# Antibody Fv variants against the KEOPS complex Pcc1-like subunit

The target is the KEOPS complex Pcc1-like subunit from Methanomicrobium sp.: MKITGEISTQHTHPECVAKALDTDNMPYMKTAVRENTVVFTIESEKIRSVVATTDDYLMNLKIAQDMCEIEKDKKTAEKDRKHN

The starting Fv, numbered sequentially along VH and along VL: VH: DVQLQESGPSLVKPSQTLSLTCSVTGDFFYSGYWSWIRKFPGNRLEYMGYVGLFGSAYYNPSLKSRISITRDTSKNQYYLDLNSVTTEDTATYYCANVIGAYWGQGTLVTVSA VL: DIVLTQSPATLSVTPGNSVSLSCRASQSVRRILHWYQQKSHESPRLLIKYASYLVSGIPSRFRGRGRGTRFRLSINSVETEDFGMYFCQQIRKNPSTFGGGTKLEIK

A model of the two together, with the target as the first chain:
Amino acid sequence: MKITGEISTQHTHPECVAKALDTDNMPYMKTAVRENTVVFTIESEKIRSVVATTDDYLMNLKIAQDMCEIEKDKKTAEKDRKHN
Amino acid sequence: DVQLQESGPSLVKPSQTLSLTCSVTGDFFYSGYWSWIRKFPGNRLEYMGYVGLFGSAYYNPSLKSRISITRDTSKNQYYLDLNSVTTEDTATYYCANVIGAYWGQGTLVTVSA
Amino acid sequence: DIVLTQSPATLSVTPGNSVSLSCRASQSVRRILHWYQQKSHESPRLLIKYASYLVSGIPSRFRGRGRGTRFRLSINSVETEDFGMYFCQQIRKNPSTFGGGTKLEIK
Repeated sequence: MKITGEISTQHTHPECVAKALDTDNMPYMKTAVRENTVVFTIESEKIRSVVATTDDYLMNLKIAQDMCEIEKDKKTAEKDRKHN
Repeated sequence: DVQLQESGPSLVKPSQTLSLTCSVTGDFFYSGYWSWIRKFPGNRLEYMGYVGLFGSAYYNPSLKSRISITRDTSKNQYYLDLNSVTTEDTATYYCANVIGAYWGQGTLVTVSA
Repeated sequence: DIVLTQSPATLSVTPGNSVSLSCRASQSVRRILHWYQQKSHESPRLLIKYASYLVSGIPSRFRGRGRGTRFRLSINSVETEDFGMYFCQQIRKNPSTFGGGTKLEIK
């Protein structure tokens, strides 16, 4: 049995999120950026591996999203301070 | 607001299974990642593992053959089972979300004959 | 495992003075490092997330900085309520790990 899956999520800062994701991508895991979307692709022969890898990906995605929102908020505050 | 509360026995005998429950109140249990962390005497913290959105779990390799973390979303609870305990498992056990923003109050579990 | 080394182990300070606590990682955790305060008989309290973001409700005298392998927590004008243990945690790579802690105590 060969299982493929894809999860697409939209982000304000998709390049930052993709860069912050640092998983040991096996041949069954891929991430890519399309416009405002981060695309996760998995390929595996085992259902349990798909479930576990997807859960791990989503946790790391939340961390990456939180971090990237903070990075951009920090840069915006610095820009505002300089213009004032 | 999110609150976490540990419950379970405070005394466990060696070789038994330590079983704890974390009760979560709030709106986002089903969307969260929930962990168990313990603090040994001497202030050393150990991350034990977590259970994810789809019920899969990650376990610290130091515990992998002894630990089980499960959840019941209908009860807003998740669980720790630690098998074959020894006195070295005496610690304060915390439940917490993975990002670390919400912690239970902690429960001291003593392993003693 | 990523080892986090905190220093000093104990830091004695007179209230009103400023201090800086160190956390060093054995490999890069980028900015995915948190700082906690824990007082006796209490749960850890998240102070700083992602190296430098002050958590809502935490006094502005707390400040975090760093990236990669070297991180610092600064407390300007220490108050009596600040004494206790401070821990860093990385969640960049499983298993998540904590530093050994720094005890901040009154001089």

All structures and outcomes here are predicted by computation, and none is measured experimentally.

## VL N94→G

What happens when VL N94 in CDR-L3 becomes glycine? The variant ranks about level with the start, which remains the working design. The asparagine only grazes target D56 and glycine makes no lasting contact, so there seems little to lose.

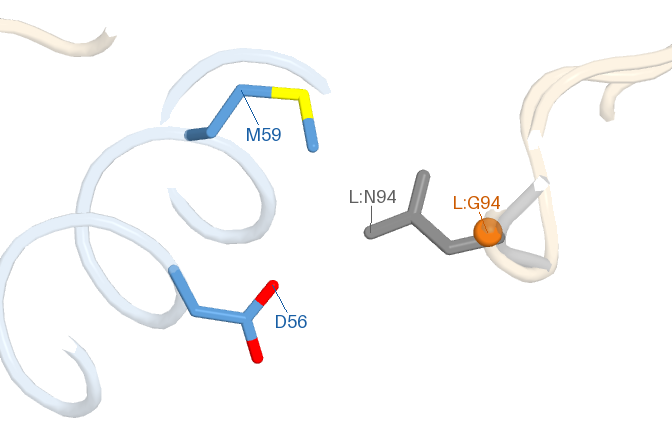
VL N94→G beside target D56 and M59, with the old side chain in gray, the new residue in orange and target residues in blue. In every panel, a dashed line is a polar contact in that particular model; the text follows the consensus of the predictions, so the two can differ.

## VH Y50→L, VH F54→N and VL R92→V

How does the design fare with VH Y50→L and F54→N in CDR-H2, plus VL R92→V in CDR-L3? It ranks worse. In the working design, VH Y50 hydrogen-bonds to target D56 and touches M59, VH F54 lies against target T54, D55 and L58, and VL R92 meets target D22. The variant cannot be placed reliably, so its contacts are unknown and no single replacement can be blamed.

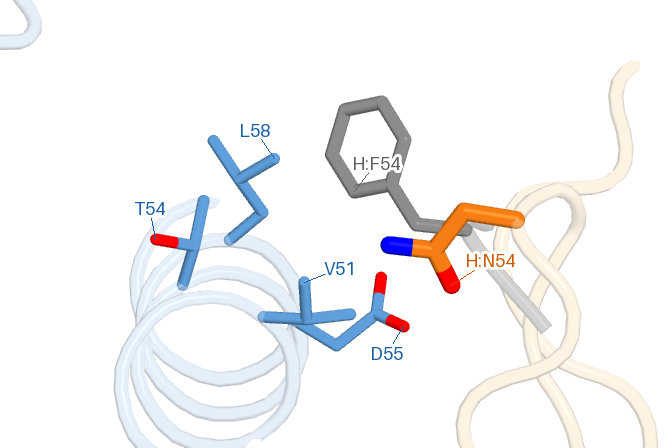
VH F54→N, overlaid on the earlier pose, with target V51, T54, D55 and L58.

## VH G52→Y, VH F54→V and VL Y53→H

What about VH G52→Y and F54→V in CDR-H2, with VL Y53→H in CDR-L2? This variant scores below the working design. Beforehand, VH G52 just reaches target D55, VH F54 covers the same helix, and VL Y53 rests on target I70. A tyrosine in place of glycine might crowd that helix, but the new pose is too uncertain to tell.

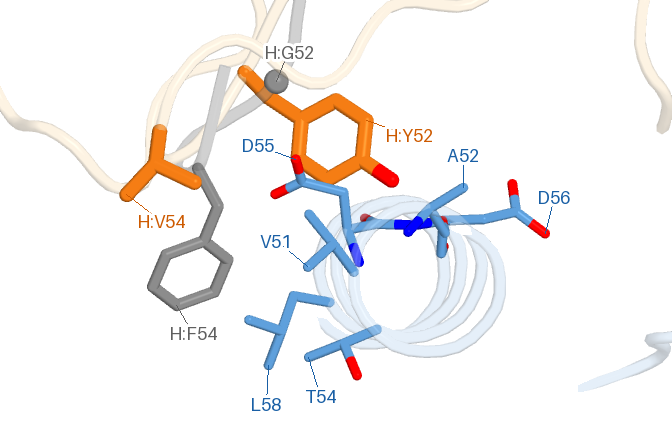
VH F54→V and G52→Y, overlaid on the earlier pose, near target T54, D55 and L58.

## VH L53→F

Does phenylalanine in place of VH L53 in CDR-H2 make a difference? The ranking hardly moves, and leucine stays. The backbone hydrogen bond to target D55 survives and the ring reaches target L58, while VH Y50 loses its hydrogen bond to target D56. The gain and loss may cancel.

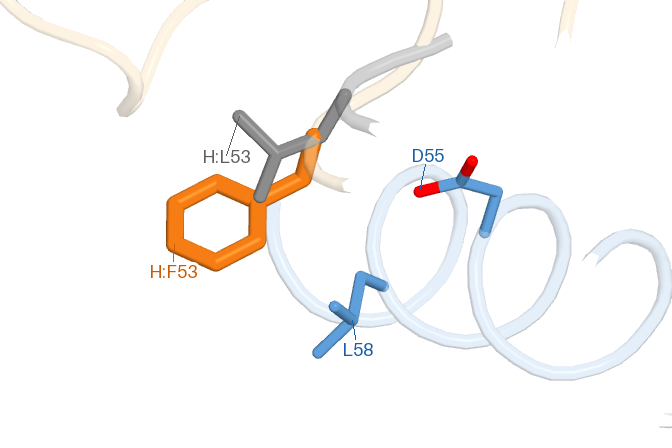
VH L53→F with target D55 and L58.

## VH G52→Q, VH F54→W and VL N94→D

Where do VH G52→Q and F54→W, combined with VL N94→D, leave the design? They put it below the working design. Two larger side chains enter the loop facing target D55, and an acid replaces the asparagine near target D56. Crowding and charge repulsion are both plausible, though there is no dependable pose to support either.

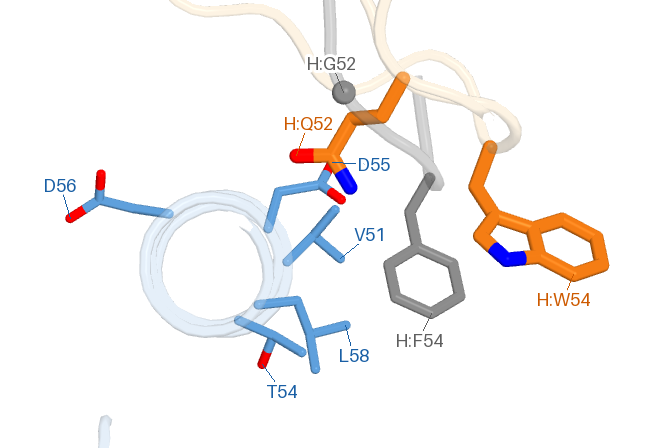
VH F54→W and G52→Q, overlaid on the earlier pose, near target T54, D55, D56 and L58.

## VH G52→H, VL R31→H and VL I32→R

What follows from pairing VH G52→H with VL R31→H and I32→R in CDR-L1? The combination ranks worse. It removes the arginine that forms a salt bridge with target E71, puts a charge where isoleucine meets hydrophobic target I63, and adds bulk beside target D55. Any of these could matter, and the new contacts remain unresolved.

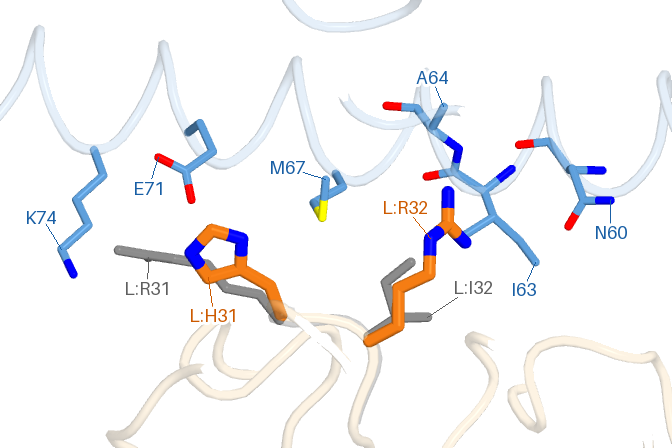
VL I32→R and R31→H, overlaid on the earlier pose, near target I63, M67, E71 and K74.

## VL S52→Y

How does tyrosine compare with VL S52 in CDR-L2? The two rank about equally, so serine is retained. It only brushes target K74, which suggests a peripheral position. The tyrosine variant's placement is uncertain, leaving the ring's role unknown.

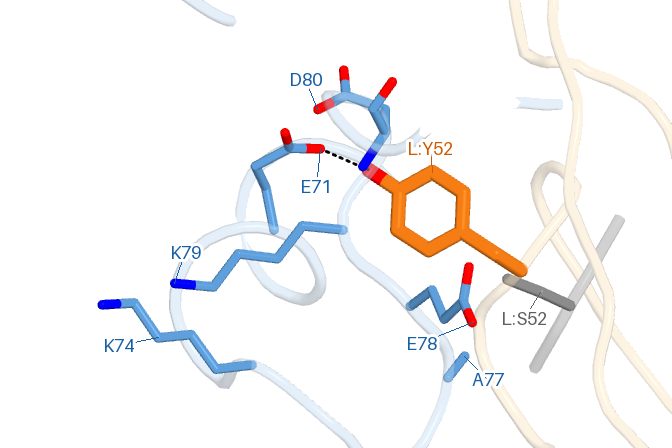
VL S52→Y with target residues including E71, K74 and E78.

## VH Y33→F

What if VH Y33 in CDR-H1 loses its hydroxyl to become phenylalanine? The variant ranks better and becomes the working design. Tyrosine hydrogen-bonds to both the side chain and backbone of target D55. Phenylalanine gives up contact with that residue but stays against target L58 and M59, and the bond from VH Y50 to target D56 also disappears.

This hydrophobic patch may suit a plain ring. A hydroxyl must shed water to enter an interface, and its new hydrogen bonds do not always repay that cost.

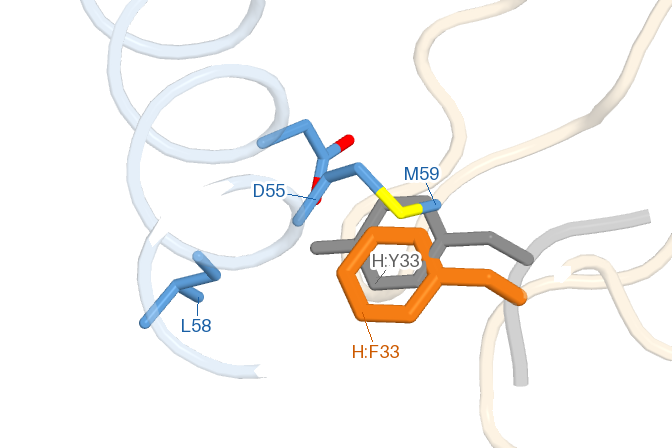
VH Y33→F with target D55, L58 and M59.

## VL S52→E

Does a negative charge, introduced by VL S52→E, shift the ranking? It stays much the same, and the replacement is dropped. In the current working design, serine hydrogen-bonds to target K74, and glutamate turns this into a salt bridge. Trading one polar contact for another probably gains little where water competes for both.

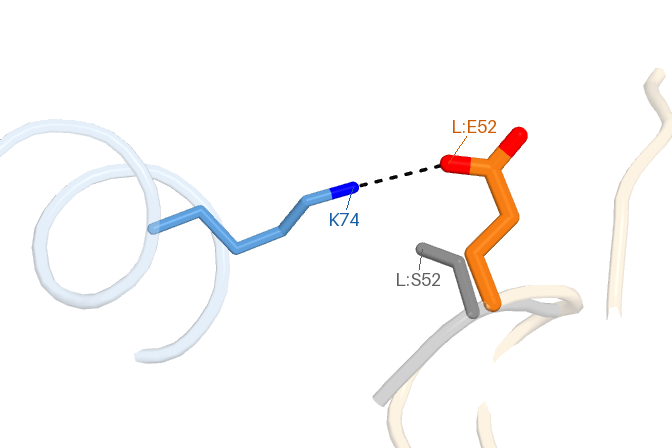
VL S52→E with target K74.

## VH G52→N, VH S56→F and VL Y50→I

What comes of VH G52→N and S56→F in CDR-H2, with VL Y50→I in CDR-L2? The result scores far below the working design. VH S56 sits against target A52 and hydrogen-bonds to D55, while VL Y50 spans target I63, M67 and I70 and hydrogen-bonds to D66. Neither new side chain at these two positions can make such a bond, and the glycine is lost too. With no trustworthy pose, the causes cannot be separated.

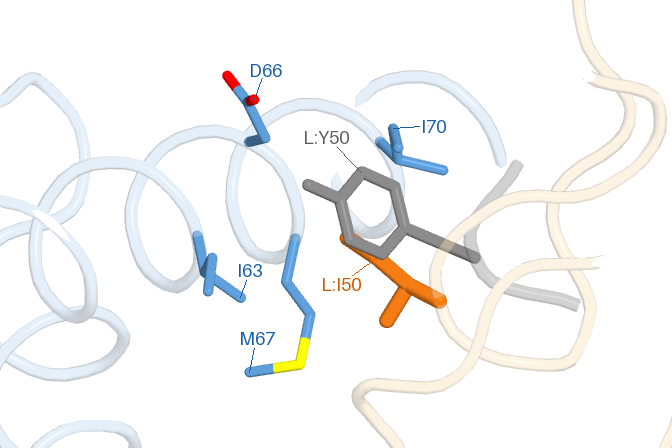
VL Y50→I with target I63, D66, M67 and I70.

## VL V55→M

How does methionine do in place of VL V55 in CDR-L2? It scores above the working design and is carried forward. Neither residue touches the target consistently. Elsewhere, VL R30 gains a hydrogen bond to the backbone of target A20, so the effect may be indirect, but local contacts do not explain it.

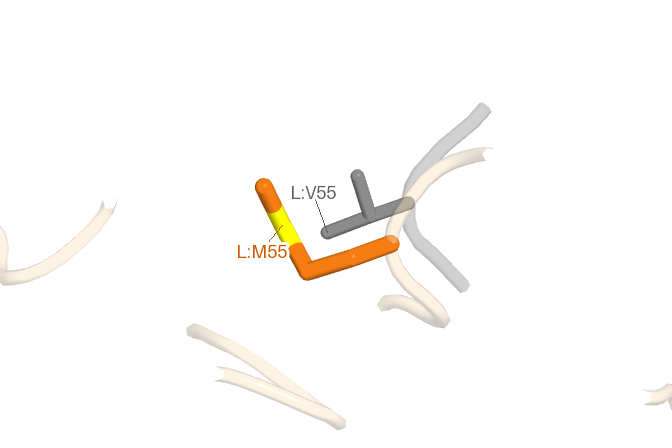
VL V55→M, with no target residue near enough to show.

## VH L53→I, VH F54→L and VH I99→L

What is the effect of VH L53→I and F54→L in CDR-H2, together with VH I99→L in CDR-H3? The variant ranks better, and all three enter the working design. VH positions 53 and 54 keep their backbone hydrogen bonds to target D55. VH I53 still touches target L58, VH L54 keeps target T54 and D55 but lets go of L58, and VH L99 still meets target K62.

VL I32 and I91 lose touch with target I63, and VL R30 loses its bond to target A20. The new side chains may fit more comfortably, but the contacts offer no clear reason for the gain.

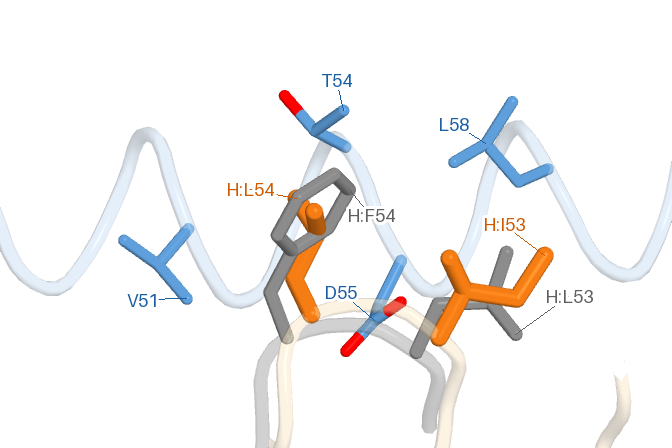
VH F54→L and L53→I with target V51, T54, D55 and L58.

## VL R31→K

Does it matter if VL R31 in CDR-L1 becomes lysine? The ranking is essentially unchanged, so arginine remains. At this stage arginine has no stable partner, whereas lysine lies near the similarly charged target K74. Contacts gained by VH F33, VH S56 and VL R30, with target D55, A52 and A20 respectively, may offset any repulsion.

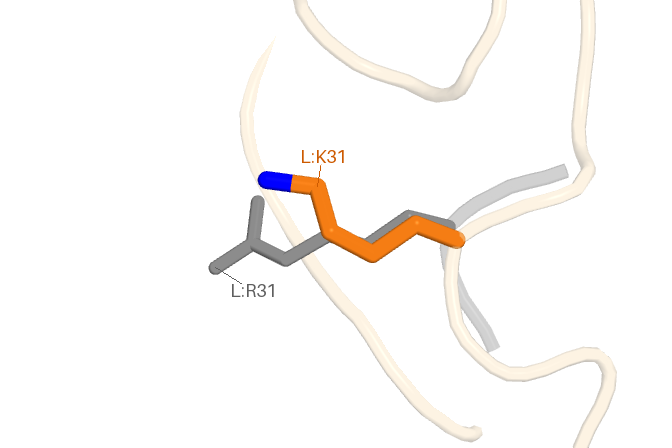
VL R31→K, with no target residue in drawing range.

## VH A101→S

What does serine do in place of VH A101 in CDR-H3? It ranks on a par with alanine and is not kept. Neither engages the target steadily. VL R31 regains its salt bridge with target E71, and VL I32 and I91 return to target I63, while VH Y50 and I53 leave target M59 and L58. Gains on one chain appear to balance losses on the other.

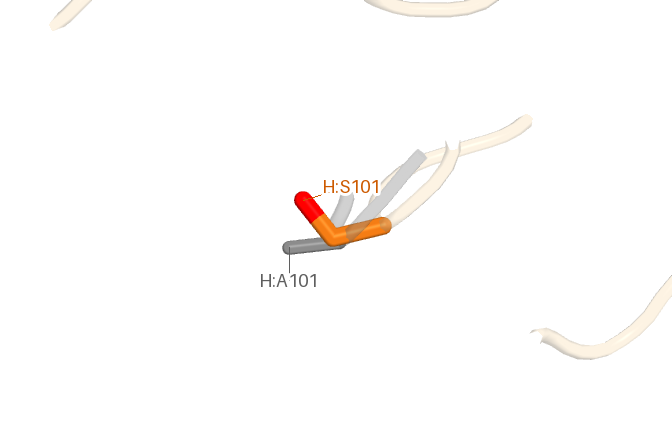
VH A101→S, with no target residue close enough to appear.

## VH F29→I, VH Y30→T and VH A57→T

How do VH F29→I and Y30→T in CDR-H1 fare alongside VH A57→T in CDR-H2? Together they score above the working design, and this variant takes its place. None of these positions holds a contact with the target before or after. Elsewhere, VH F33 gains target D55, VH S56 gains target A52 and VL R31 bridges to target E71, while VL K49 slips off target I70. The replacements may adjust how the loops sit, though their separate contributions are unknown.

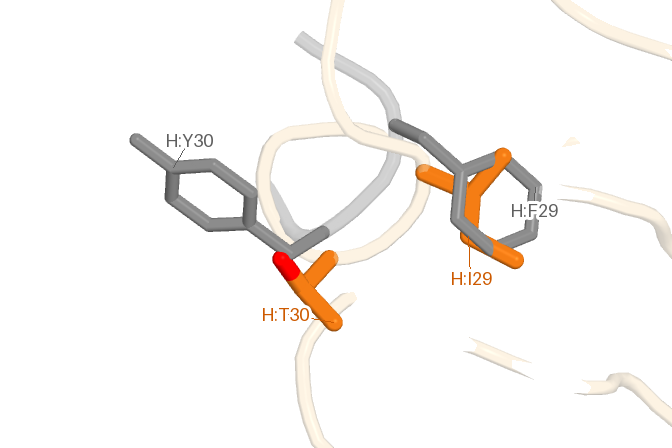
VH F29→I and Y30→T, with the old binder overlaid on the new pose and no target residue near enough to draw.

## VL I32→S

What happens when VL I32 in CDR-L1 becomes a small, polar serine? The variant ranks far worse. Isoleucine nestles against target I63 and M67, whereas serine only skims M67. Losing this hydrophobic contact is the likely cost, and a new salt bridge from VL K49 to target D66 does not make up for it.

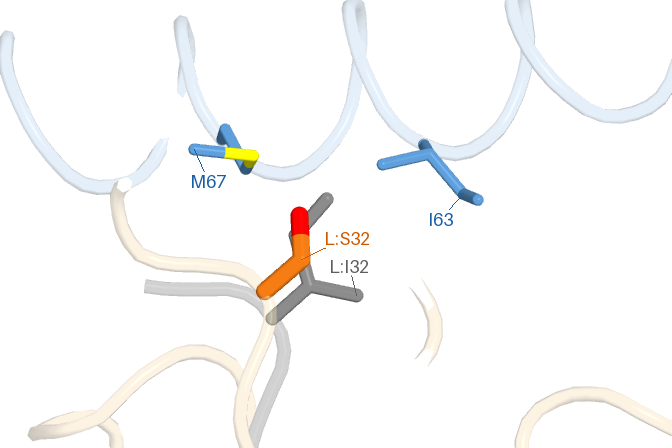
VL I32→S with target I63 and M67.

## VL I32→W

And when VL I32 becomes a large, aromatic tryptophan? This also scores far below the working design. Tryptophan still touches target I63 and M67, and VL K49 again bridges to target D66, so the contacts alone do not explain the drop. Taken with serine, it suggests that this position needs a particular size and shape as well as hydrophobicity.

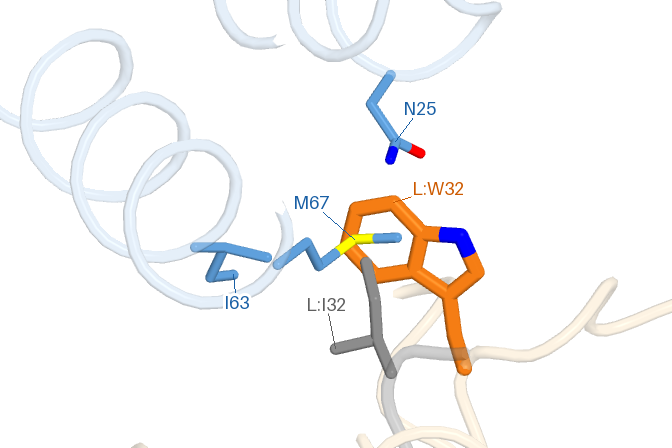
VL I32→W with target N25, I63 and M67.

## VH V98→I, VL K49→L and VL R92→Y

Where does the design land with VH V98→I in CDR-H3, VL K49→L in the framework and VL R92→Y in CDR-L3? It ranks far worse. VH I98 keeps the contact with target M59, and VL L49 loses only a glancing one with target I70. VL Y92 retains the backbone hydrogen bond to target N25 but forfeits arginine's salt bridges with target D22 and D24.

VH L99 also leaves target K62 and I63, and VL I32 leaves target M67. The missing charge beside an acidic loop is a reasonable suspect, but it is not tested alone.

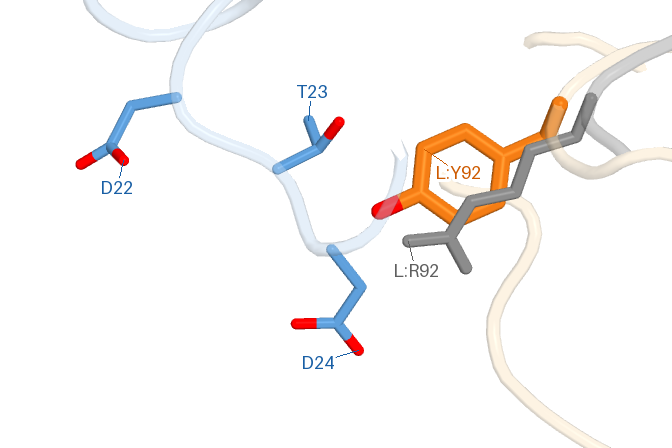
VL R92→Y with target D22, T23 and D24.

## The final design

The best design overall carries VH F29→I, Y30→T, Y33→F, L53→I, F54→L, A57→T and I99→L, plus VL V55→M. It ranks far better than the start, and its interface is predicted with moderate confidence.

Its sequences: VH: DVQLQESGPSLVKPSQTLSLTCSVTGDFITSGFWSWIRKFPGNRLEYMGYVGILGSTYYNPSLKSRISITRDTSKNQYYLDLNSVTTEDTATYYCANVLGAYWGQGTLVTVSA VL: DIVLTQSPATLSVTPGNSVSLSCRASQSVRRILHWYQQKSHESPRLLIKYASYLMSGIPSRFRGRGRGTRFRLSINSVETEDFGMYFCQQIRKNPSTFGGGTKLEIK

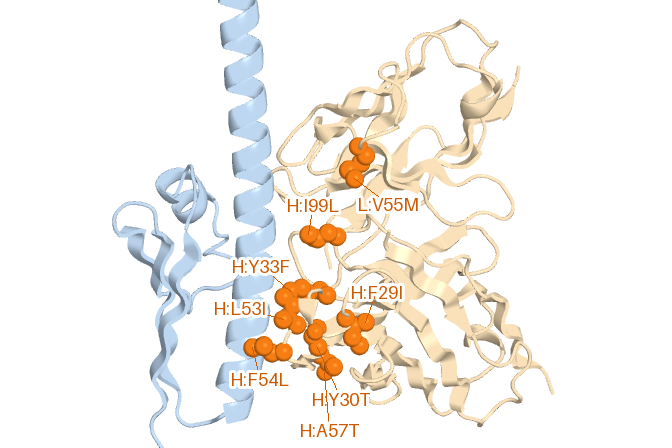
The final complex, with the target in pale blue, the binder in pale orange and side chains that differ from the start as orange spheres.

## What this target wants from a binder

The predictions favor hydrophobic side chains along the target's helical surface. VH F33, Y50 and V98 gather around target M59, with phenylalanine preferred to tyrosine at VH 33, and VH L99 meets target K62 and I63. VL I32 fits target I63 and M67, while the rings of VL Y50 and Y53 cover target I70.

They also favor polar partners for the target's acids. The backbone of VH 53 to 56 and the hydroxyl of VH S56 hydrogen-bond to target D55, as VL Y50 does to target D66. VL R30 and R92 bring positive charge to the target loop carrying D22 and D24. The bridge from VL R31 to target E71 comes and goes, and appears less important.

The clearest replacements to avoid are serine and tryptophan at VL 32. Keeping VH G52 and VL R92 also looks prudent, since every variant that replaces either ranks worse, although always alongside other replacements. An extra hydrogen bond or salt bridge is not enough by itself to expect stronger binding.